The surface covered by this antibody Fv ran from a helical face, where leucines lay among charged side chains, onto neighbouring strands. It belonged to a type II toxin-antitoxin system RelE family toxin from Maribellus sediminis.

Target sequence: MGKNYKIVFRKSAEKQLLKLPKETARNILKQIQSLSANPVPSRSKKMAGFDNVFRLRFRNYRIVYRIEKDELIIEIIKIGHRQNIYK

Starting Fv: VH: EVQLVESGGGLVKPGGSLRLSCAASGFRFRFDAMSWVRQTPEKRLEWVATIGPSGGDKYFPDSVQGRFTISRDNAKNSLYLQMNSLRAEDTAVYYCARGNDGLPSGTIQSWGQGTTVTVSS VL: DIVMTQTPLSLSVTPGQPASISCKSSQSPDDDDAARYVNWYLQKPGQSPQLLIYLLYFQASGVPDRFSGSGSGTDFTLKISRVEAEDVGVYYCLQYHDDPYTFGGGTKVEIK

Predicted structure:
Amino acid sequence: MGKNYKIVFRKSAEKQLLKLPKETARNILKQIQSLSANPVPSRSKKMAGFDNVFRLRFRNYRIVYRIEKDELIIEIIKIGHRQNIYK
Amino acid sequence: EVQLVESGGGLVKPGGSLRLSCAASGFRFRFDAMSWVRQTPEKRLEWVATIGPSGGDKYFPDSVQGRFTISRDNAKNSLYLQMNSLRAEDTAVYYCARGNDGLPSGTIQSWGQGTTVTVSS
Amino acid sequence: DIVMTQTPLSLSVTPGQPASISCKSSQSPDDDDAARYVNWYLQKPGQSPQLLIYLLYFQASGVPDRFSGSGSGTDFTLKISRVEAEDVGVYYCLQYHDDPYTFGGGTKVEIK
């Protein structure tokens, strides 16, 4: 039985996505959308020190998100280049 | 499969009232913003109203502000548009539309088949 | 209110040929990112509108690659690289950054 998580974006994450080059943004959005059916894929790891916060890797970019299992929600928190994602 | 089915359209005289309904299925209705969009006889599309997932945030253009009310019943997967003080220019096909589908700032994405409202003397 | 002006009002295209539809906003948004809040819709004969492109250039699910969106500032374009018979209908742009959300007047696409 597959459960589909609803993807929601923080406003800051949305703005970060929209500032990326067109093809990069398109590909990152596809990766994010795939989380709906597979919330912790092999390219994702739980972030130390946080409950239910994960980091998805895509090339030199990182997508930080949290999983709310009870409501079946994935919230996209931050999107950026790996060198800048934690600033 | 997403389905949106509008009902409640009809013929009404100027100054009258009408209530439109939209039955939703195929998605988790309570998590999505919902909108009404109308198409005039001239085929222009006009945004009419948006309501947030919880039913608290409601938005209208000036042309219908104060005359139309939007509401939703998340237990029944239903969206409503109460139209009061109707005018001839409100004559249109009224569409129910689903907003967010996991997209950033997603709005007006899936559309129903529409229900026709005719306001005529 | 932002007025979205579409051109042409109609076009007749030989199958397999490209088509281009323009949408121009009456004013620039306050924020550089706001120009990204443009959608394109197709209303096929006898049907309700369907989403083709969102956030300026992202294709909606199931939309063929021959549809692409672009633009900057006040100028936005939908391109169809090779028009097919099923592409017939009226195309609309929508801006949804500034309230009220406003649609273009439509562009009718027909096959010769």
């Amino acid at each position: 039985m597959g459960k589909n998580y609803k993807i929601v974006f923080r406003k800051s994450a949305e703005k970060q996505l929209l500032k990326l080059p067109k093809e990069t943004a398109r590909n990152i959005l596809k990766q994010i959308q795939s989380l709906s059916a597979n919330p912790v894929p092999s390219r994702s790891k739980k972030m130390a020190g946080f409950d239910n916060v994960f980091r998805l890797r895509f090339r030199n970019y990182r997508i930080v998100y949290r999983i709310e299992k009870d409501e079946l929600i994935i919230e996209i928190i931050k999107i950026g280049h790996r060198q800048n994602i934690y600033k | 499969e997403v389905q949106l089915v509008e009902s409640g359209g009809g013929l009404v005289k100027p100054g009258g009232s009408l209530r439109l309904s939209c039955a939703a299925s195929g998605f988790r209705f309570r998590f999505d913003a919902m909108s009404w969009v109308r198409q005039t006889p001239e085929k222009r599309l006009e945004w009419v109203a948006t309501i947030g997932p919880s039913g608290g945030d409601k938005y209208f253009p000036d042309s219908v502000q104060g005359r139309f009310t939007i509401s939703r019943d998340n237990a029944k997967n239903s969206l409503y548009l109460q139209m009061n003080s109707l005018r001839a220019e409100d004559t249109a096909v009224y569409y129910c539309a689903r907003g967010n589908d996991g997209l950033p700032s997603g709005t007006i994405q899936s559309w129903g088949q529409g229900t026709t409202v005719t306001v005529s003397s | 209110d932002i007025v979205m002006t579409q051109t042409p009002l109609s076009l007749s295209v030989t199958p397999g040929q490209p088509a281009s539809i323009s949408c121009k906003s009456s004013q620039s948004p306050d924020d550089d990112d706001a120009a990204r809040y443009v959608n394109w819709y197709l209303q096929k004969p006898g049907q309700s509108p369907q989403l083709l492109i969102y956030l300026l250039y992202f294709q909606a699910s199931g939309v063929p690659d021959r549809f692409s969106g672009s633009g900057s500032g006040t100028d936005f374009t939908l391109k169809i690289s090779r028009v097919e018979a099923e592409d017939v209908g009226v195309y609309y742009c929508l801006q949804y950054h500034d309230d009220p959300y406003t649609f273009g007047g439509g562009t009718k696409v027909e096959i010769k």

Numbering was sequential along each chain. At the start, heavy-chain CDR-H1 lay against target Lys6 and Glu71, CDR-H3 met Phe9 and Glu14, and the light chain covered the helical face around Leu18 and Leu29. Each candidate was compared with its parent, the best design up to that point. All structures and outcomes were computed predictions, and binding was never measured.

## Candidate 1: serine to aspartate

Heavy-chain S105D, in CDR-H3, decreased predicted affinity. The serine had hydrogen-bonded to target Glu14 through both side chain and backbone. The candidate could not be placed reliably, but aspartate would remove a hydroxyl donor and probably repel the glutamate.

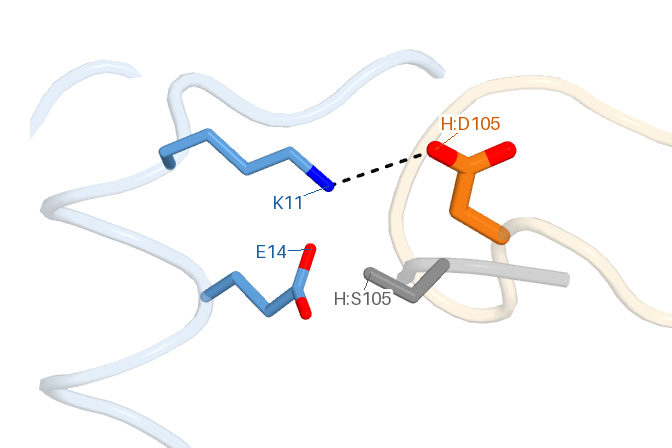
Heavy-chain S105D is shown with the old side chain gray, the new one orange, and target Lys11 and Glu14 blue. Throughout, dashed lines are the polar contacts of just the one model drawn; the text goes by what most predictions agree on, which may be fewer bonds.

## Candidate 2: CDR-H1 and CDR-L2

With heavy-chain R30K and light-chain L55P, the modelled interface deteriorated. The arginine had formed a salt bridge with target Glu71, and the leucine had rested against target Leu18. No dependable complex emerged, so lysine's shorter reach and proline's backbone constraint both remained possible causes.

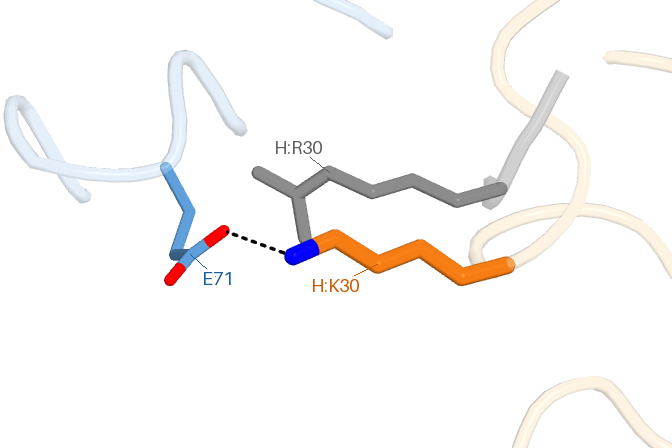
Heavy-chain R30K is shown with target Glu71.

## Candidate 3: two aromatic substitutions

Heavy-chain R28F with light-chain Y37W lowered predicted affinity sharply. The CDR-H1 arginine had hydrogen-bonded to the target backbone at Asn4, Glu71 and Leu72, and the CDR-L1 tyrosine to target Glu14. The new arrangement was uncertain. Phenylalanine cannot donate those bonds and tryptophan lacks the hydroxyl, so either might have been responsible.

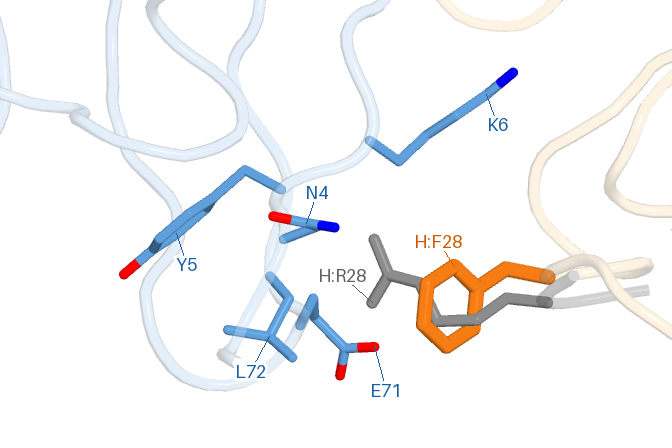
Heavy-chain R28F appears with target Asn4, Tyr5, Lys6, Glu71 and Leu72.

## Candidate 4: CDR-H3 and CDR-L1

Combining heavy-chain G102A with light-chain D33V left predicted affinity essentially unchanged. Alanine, like glycine, only grazed the target. Valine packed against target Lys15, Leu18 and Lys19, where aspartate had merely brushed the lysines. Elsewhere, heavy-chain Arg28 lost its packing against target Leu72, and light-chain Tyr54 against Leu29, perhaps offsetting that gain. Neither substitution was kept.

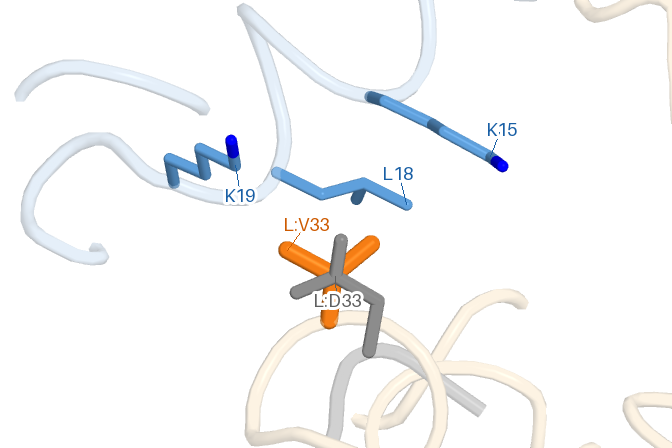
Light-chain D33V is drawn with target Lys15, Leu18 and Lys19.

## Candidate 5: leucine to glutamine

The modelled interface held steady after heavy-chain L103Q, and the parent was retained. This CDR-H3 leucine had only skimmed target Phe9 and Gln33, and glutamine skimmed Phe9 alone. There was apparently little hydrophobic packing to lose.

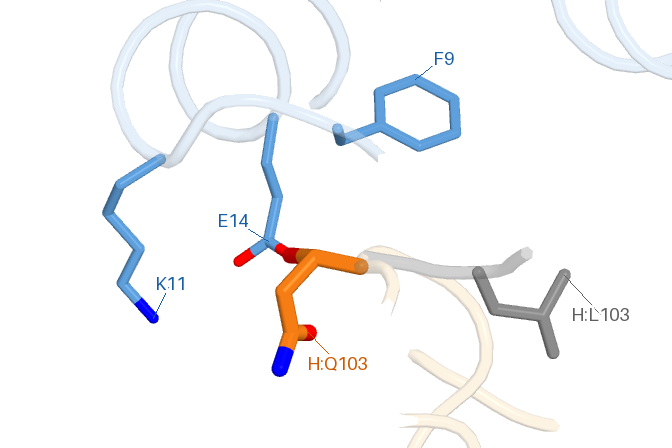
Heavy-chain L103Q appears with target Phe9, Lys11 and Glu14, the old binder overlaid on the new pose.

## Candidate 6: smaller side chains in CDR-H1

Heavy-chain F31L and A33G together made little difference to predicted affinity and were set aside. Phenylalanine had touched target Lys6, Glu71 and Ile73, whereas leucine reached only Lys6. Neither alanine nor glycine made a lasting contact, and light-chain Tyr54 lost its packing against target Leu29. The missing contacts seemed to contribute little.

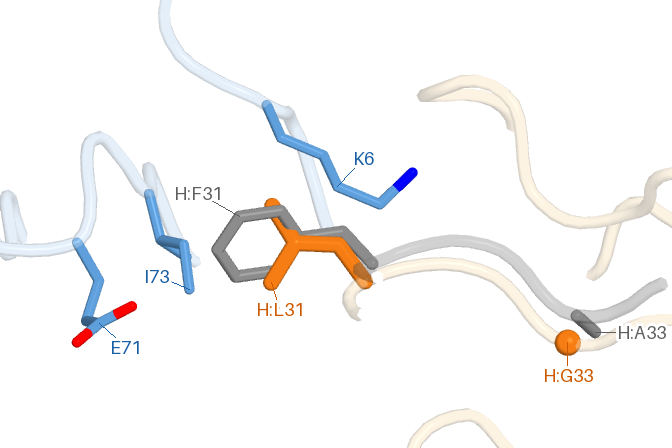
Heavy-chain F31L and A33G are shown with target Lys6, Glu71 and Ile73.

## Candidate 7: a pair in CDR-H3

Heavy-chain D101E with L103F increased predicted affinity greatly. Where leucine had made glancing contact, phenylalanine packed against target Phe9, Glu14, Leu17 and Leu29. The aspartate had grazed target Lys6, and the glutamate had no consistent partner in this model. Heavy-chain Pro104 gained contact with target Lys11, while heavy-chain Arg28 and light-chain Tyr54 lost their packing against Leu72 and Leu29, respectively.

The ring plausibly filled a largely hydrophobic patch that leucine and glutamine had left open, although neither substitution was tested alone. Both passed into the new parent.

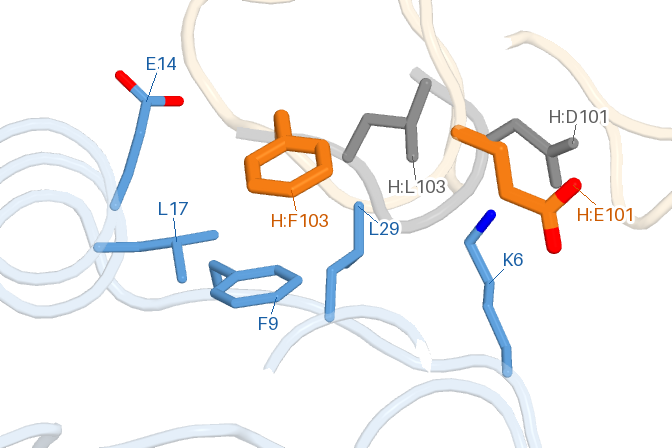
Heavy-chain L103F and D101E appear with target Lys6, Phe9, Glu14, Leu17 and Leu29, the old binder overlaid on the new pose.

## Candidate 8: two phenylalanines

Under heavy-chain F103Y and light-chain F58G, the modelled interface deteriorated severely. Both phenylalanines had contacted target Leu17 and Leu29, and the light-chain ring, in CDR-L2, had also covered Leu18, Ala25 and Arg26. Glycine would remove that cover, while tyrosine might bury a hydroxyl among nonpolar groups. The candidate had no trustworthy pose, and the two effects could not be separated.

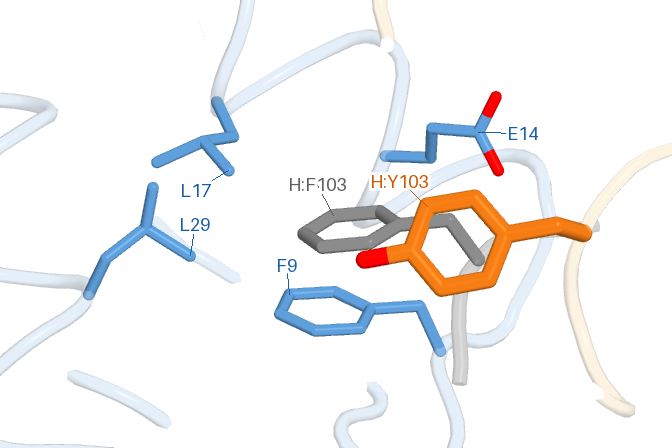
Heavy-chain F103Y is drawn with target Phe9, Glu14, Leu17 and Leu29.

## Candidate 9: a pair in CDR-L2

Light-chain L55M and F58D brought a large decrease in predicted affinity. Both original residues had packed against target Leu18, and their replacements could not be located with confidence. Exchanging a broad ring for a charge beside the target's leucines was the likelier cause, but methionine could have contributed.

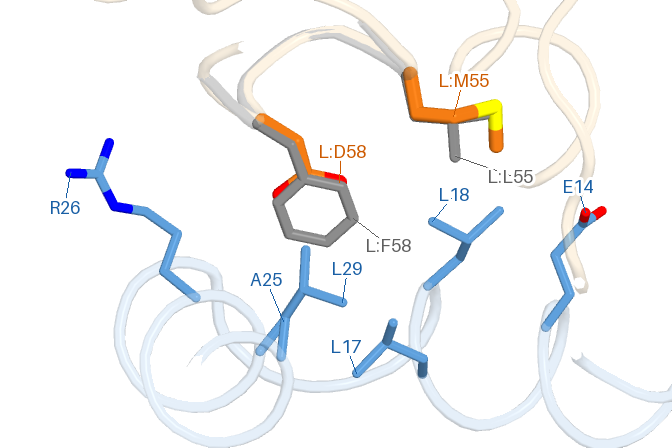
Light-chain F58D and L55M are overlaid on the parent's pose with target Glu14, Leu17, Leu18, Ala25, Arg26 and Leu29.

## Candidate 10: aspartate to lysine

After heavy-chain D32K in CDR-H1, predicted affinity fell. Aspartate had formed a salt bridge with target Lys6, whereas the new lysine found no stable partner. Heavy-chain Phe31 also stopped packing against Lys6. These losses apparently outweighed any relief from heavy-chain Arg98 no longer lying near that like charge.

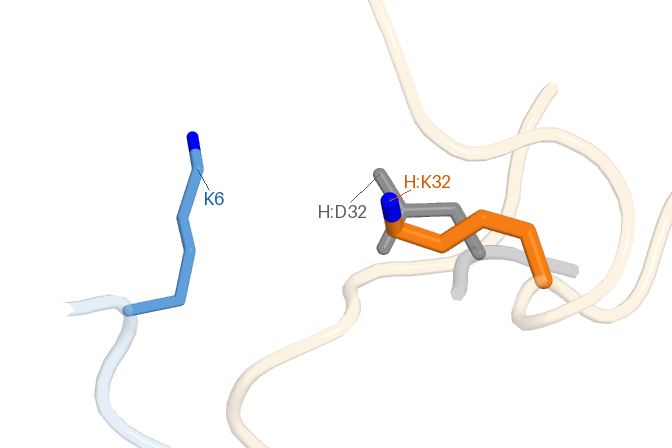
Heavy-chain D32K is shown with target Lys6.

## Candidate 11: the CDR-H3 serine revisited

When heavy-chain S105D was made in the current parent, the modelled interface deteriorated markedly. Here the serine had hydrogen-bonded to target Lys11 as well as Glu14. Again no reliable complex resulted, suggesting that the nearby lysine could not compensate for placing two carboxylates together.

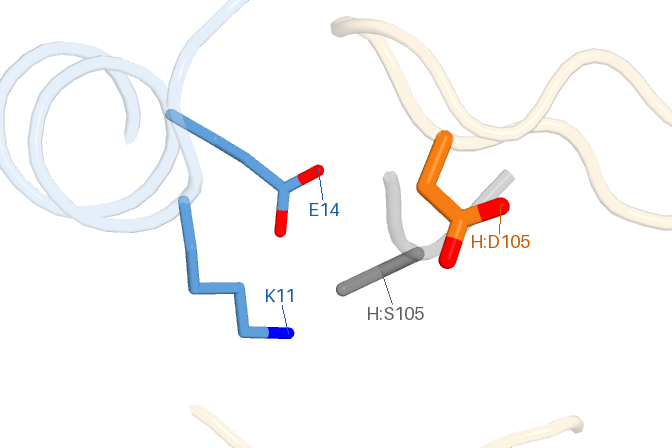
Heavy-chain S105D is overlaid on the parent's pose with target Lys11 and Glu14.

## Candidate 12: aspartate to valine

Light-chain D33V, this time alone, improved the modelled interface and was carried forward. A salt bridge to target Lys19 gave way to packing against Leu18 and Lys19, and heavy-chain Arg28 regained its packing against target Leu72. Lysine has a long hydrocarbon stem, and covering it together with a leucine may have been worth more than the ion pair. In candidate 4, heavy-chain G102A or the different parent may have masked this benefit.

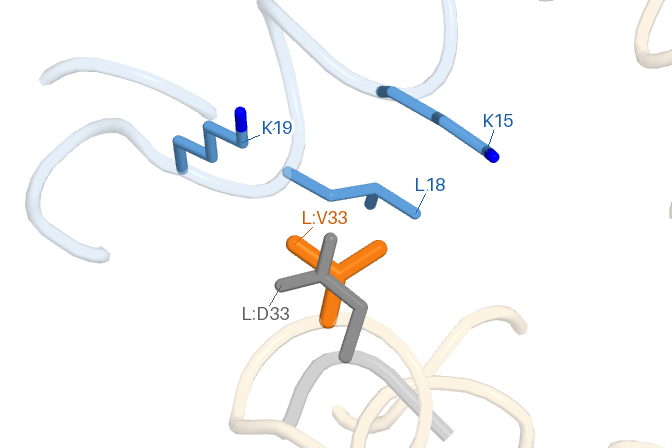
Light-chain D33V appears with target Lys15, Leu18 and Lys19.

## Candidate 13: phenylalanine to valine

Light-chain F58V reduced predicted affinity. The ring had spanned target Leu17, Leu18, Ala25, Arg26 and Leu29, but valine reached only Leu29. This single substitution suggested that the position needed size as well as hydrophobicity, consistent with the glycine and aspartate candidates.

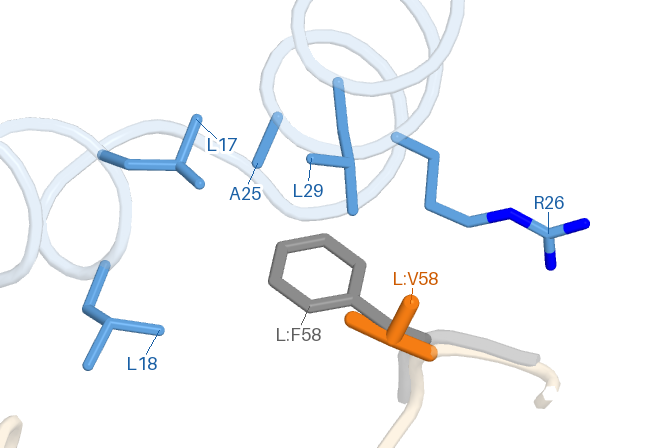
Light-chain F58V is drawn with target Leu17, Leu18, Ala25, Arg26 and Leu29.

## Candidate 14: phenylalanine to leucine

With heavy-chain F31L alone, predicted affinity stayed about level and the parent stood. Leucine preserved the packing against target Lys6 and Ile73, so an aromatic ring appeared unnecessary here.

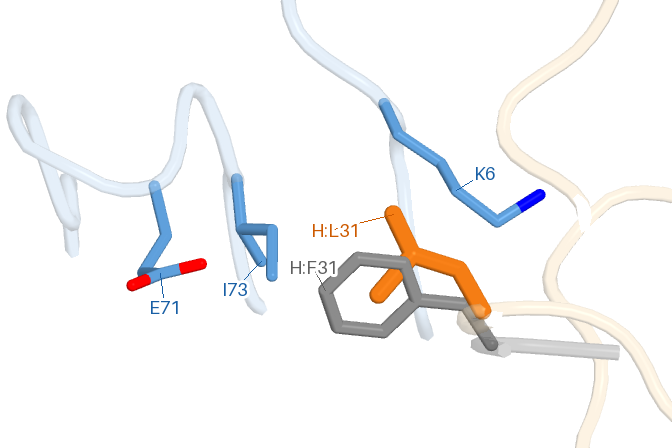
Heavy-chain F31L is shown with target Lys6, Glu71 and Ile73.

## Candidate 15: a charge in CDR-H2

Heavy-chain S54D left the modelled interface much as it was and was not adopted. Neither serine nor aspartate engaged the target consistently, which probably explained why the charge was tolerated.

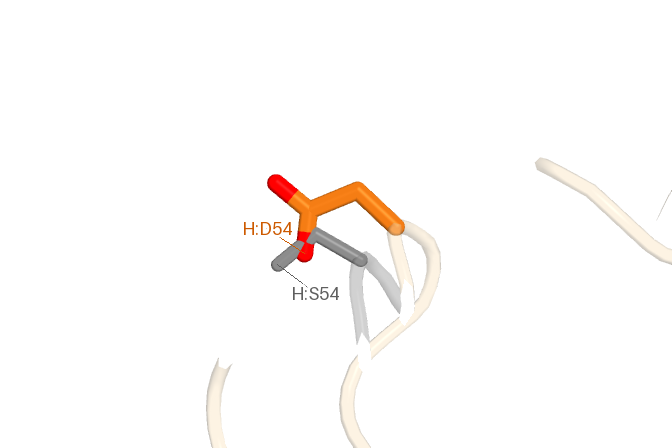
Heavy-chain S54D is shown with no target residue near enough to draw.

## What the predictions favored

The best design was candidate 12, carrying heavy-chain D101E and L103F and light-chain D33V. Its predicted affinity was far above that of the starting Fv, although its interface was modelled with only moderate confidence.

Final Fv: VH: EVQLVESGGGLVKPGGSLRLSCAASGFRFRFDAMSWVRQTPEKRLEWVATIGPSGGDKYFPDSVQGRFTISRDNAKNSLYLQMNSLRAEDTAVYYCARGNEGFPSGTIQSWGQGTTVTVSS VL: DIVMTQTPLSLSVTPGQPASISCKSSQSPDDDVAARYVNWYLQKPGQSPQLLIYLLYFQASGVPDRFSGSGSGTDFTLKISRVEAEDVGVYYCLQYHDDPYTFGGGTKVEIK

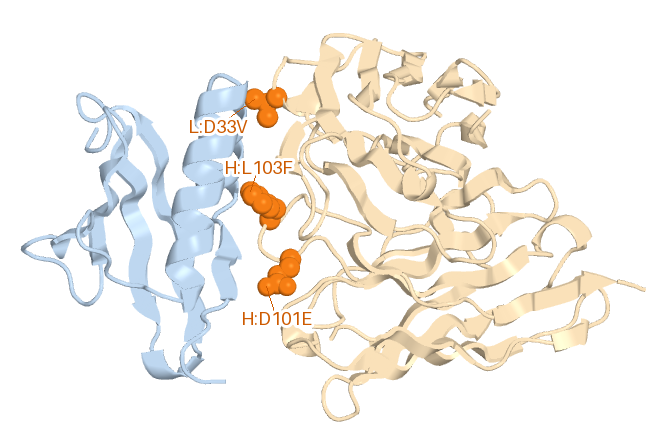
The final complex shows the target in pale blue, the binder in pale orange, and side chains changed from the start as orange spheres.

The predictions favored large nonpolar rings at heavy-chain 103 and light-chain 58, sharing target Leu17 and Leu29, with valine at light-chain 33 and leucine at light-chain 55 against target Leu18. Around this core, single substitutions supported keeping heavy-chain Ser105 as a hydrogen-bond donor to target Glu14, and heavy-chain Asp32 as an acidic partner for target Lys6. Heavy-chain Glu101 also paired with that lysine in the final model. Heavy-chain Arg28 and Arg30 and light-chain Tyr37 supplied further polar contacts, though they were tested only in paired substitutions.

Heavy-chain 31 tolerated leucine, and heavy-chain 54 aspartate. The predictions argued against an acid facing target Glu14, a lysine in place of the acid facing target Lys6, and a small or charged residue at light-chain 58 over the target's leucines.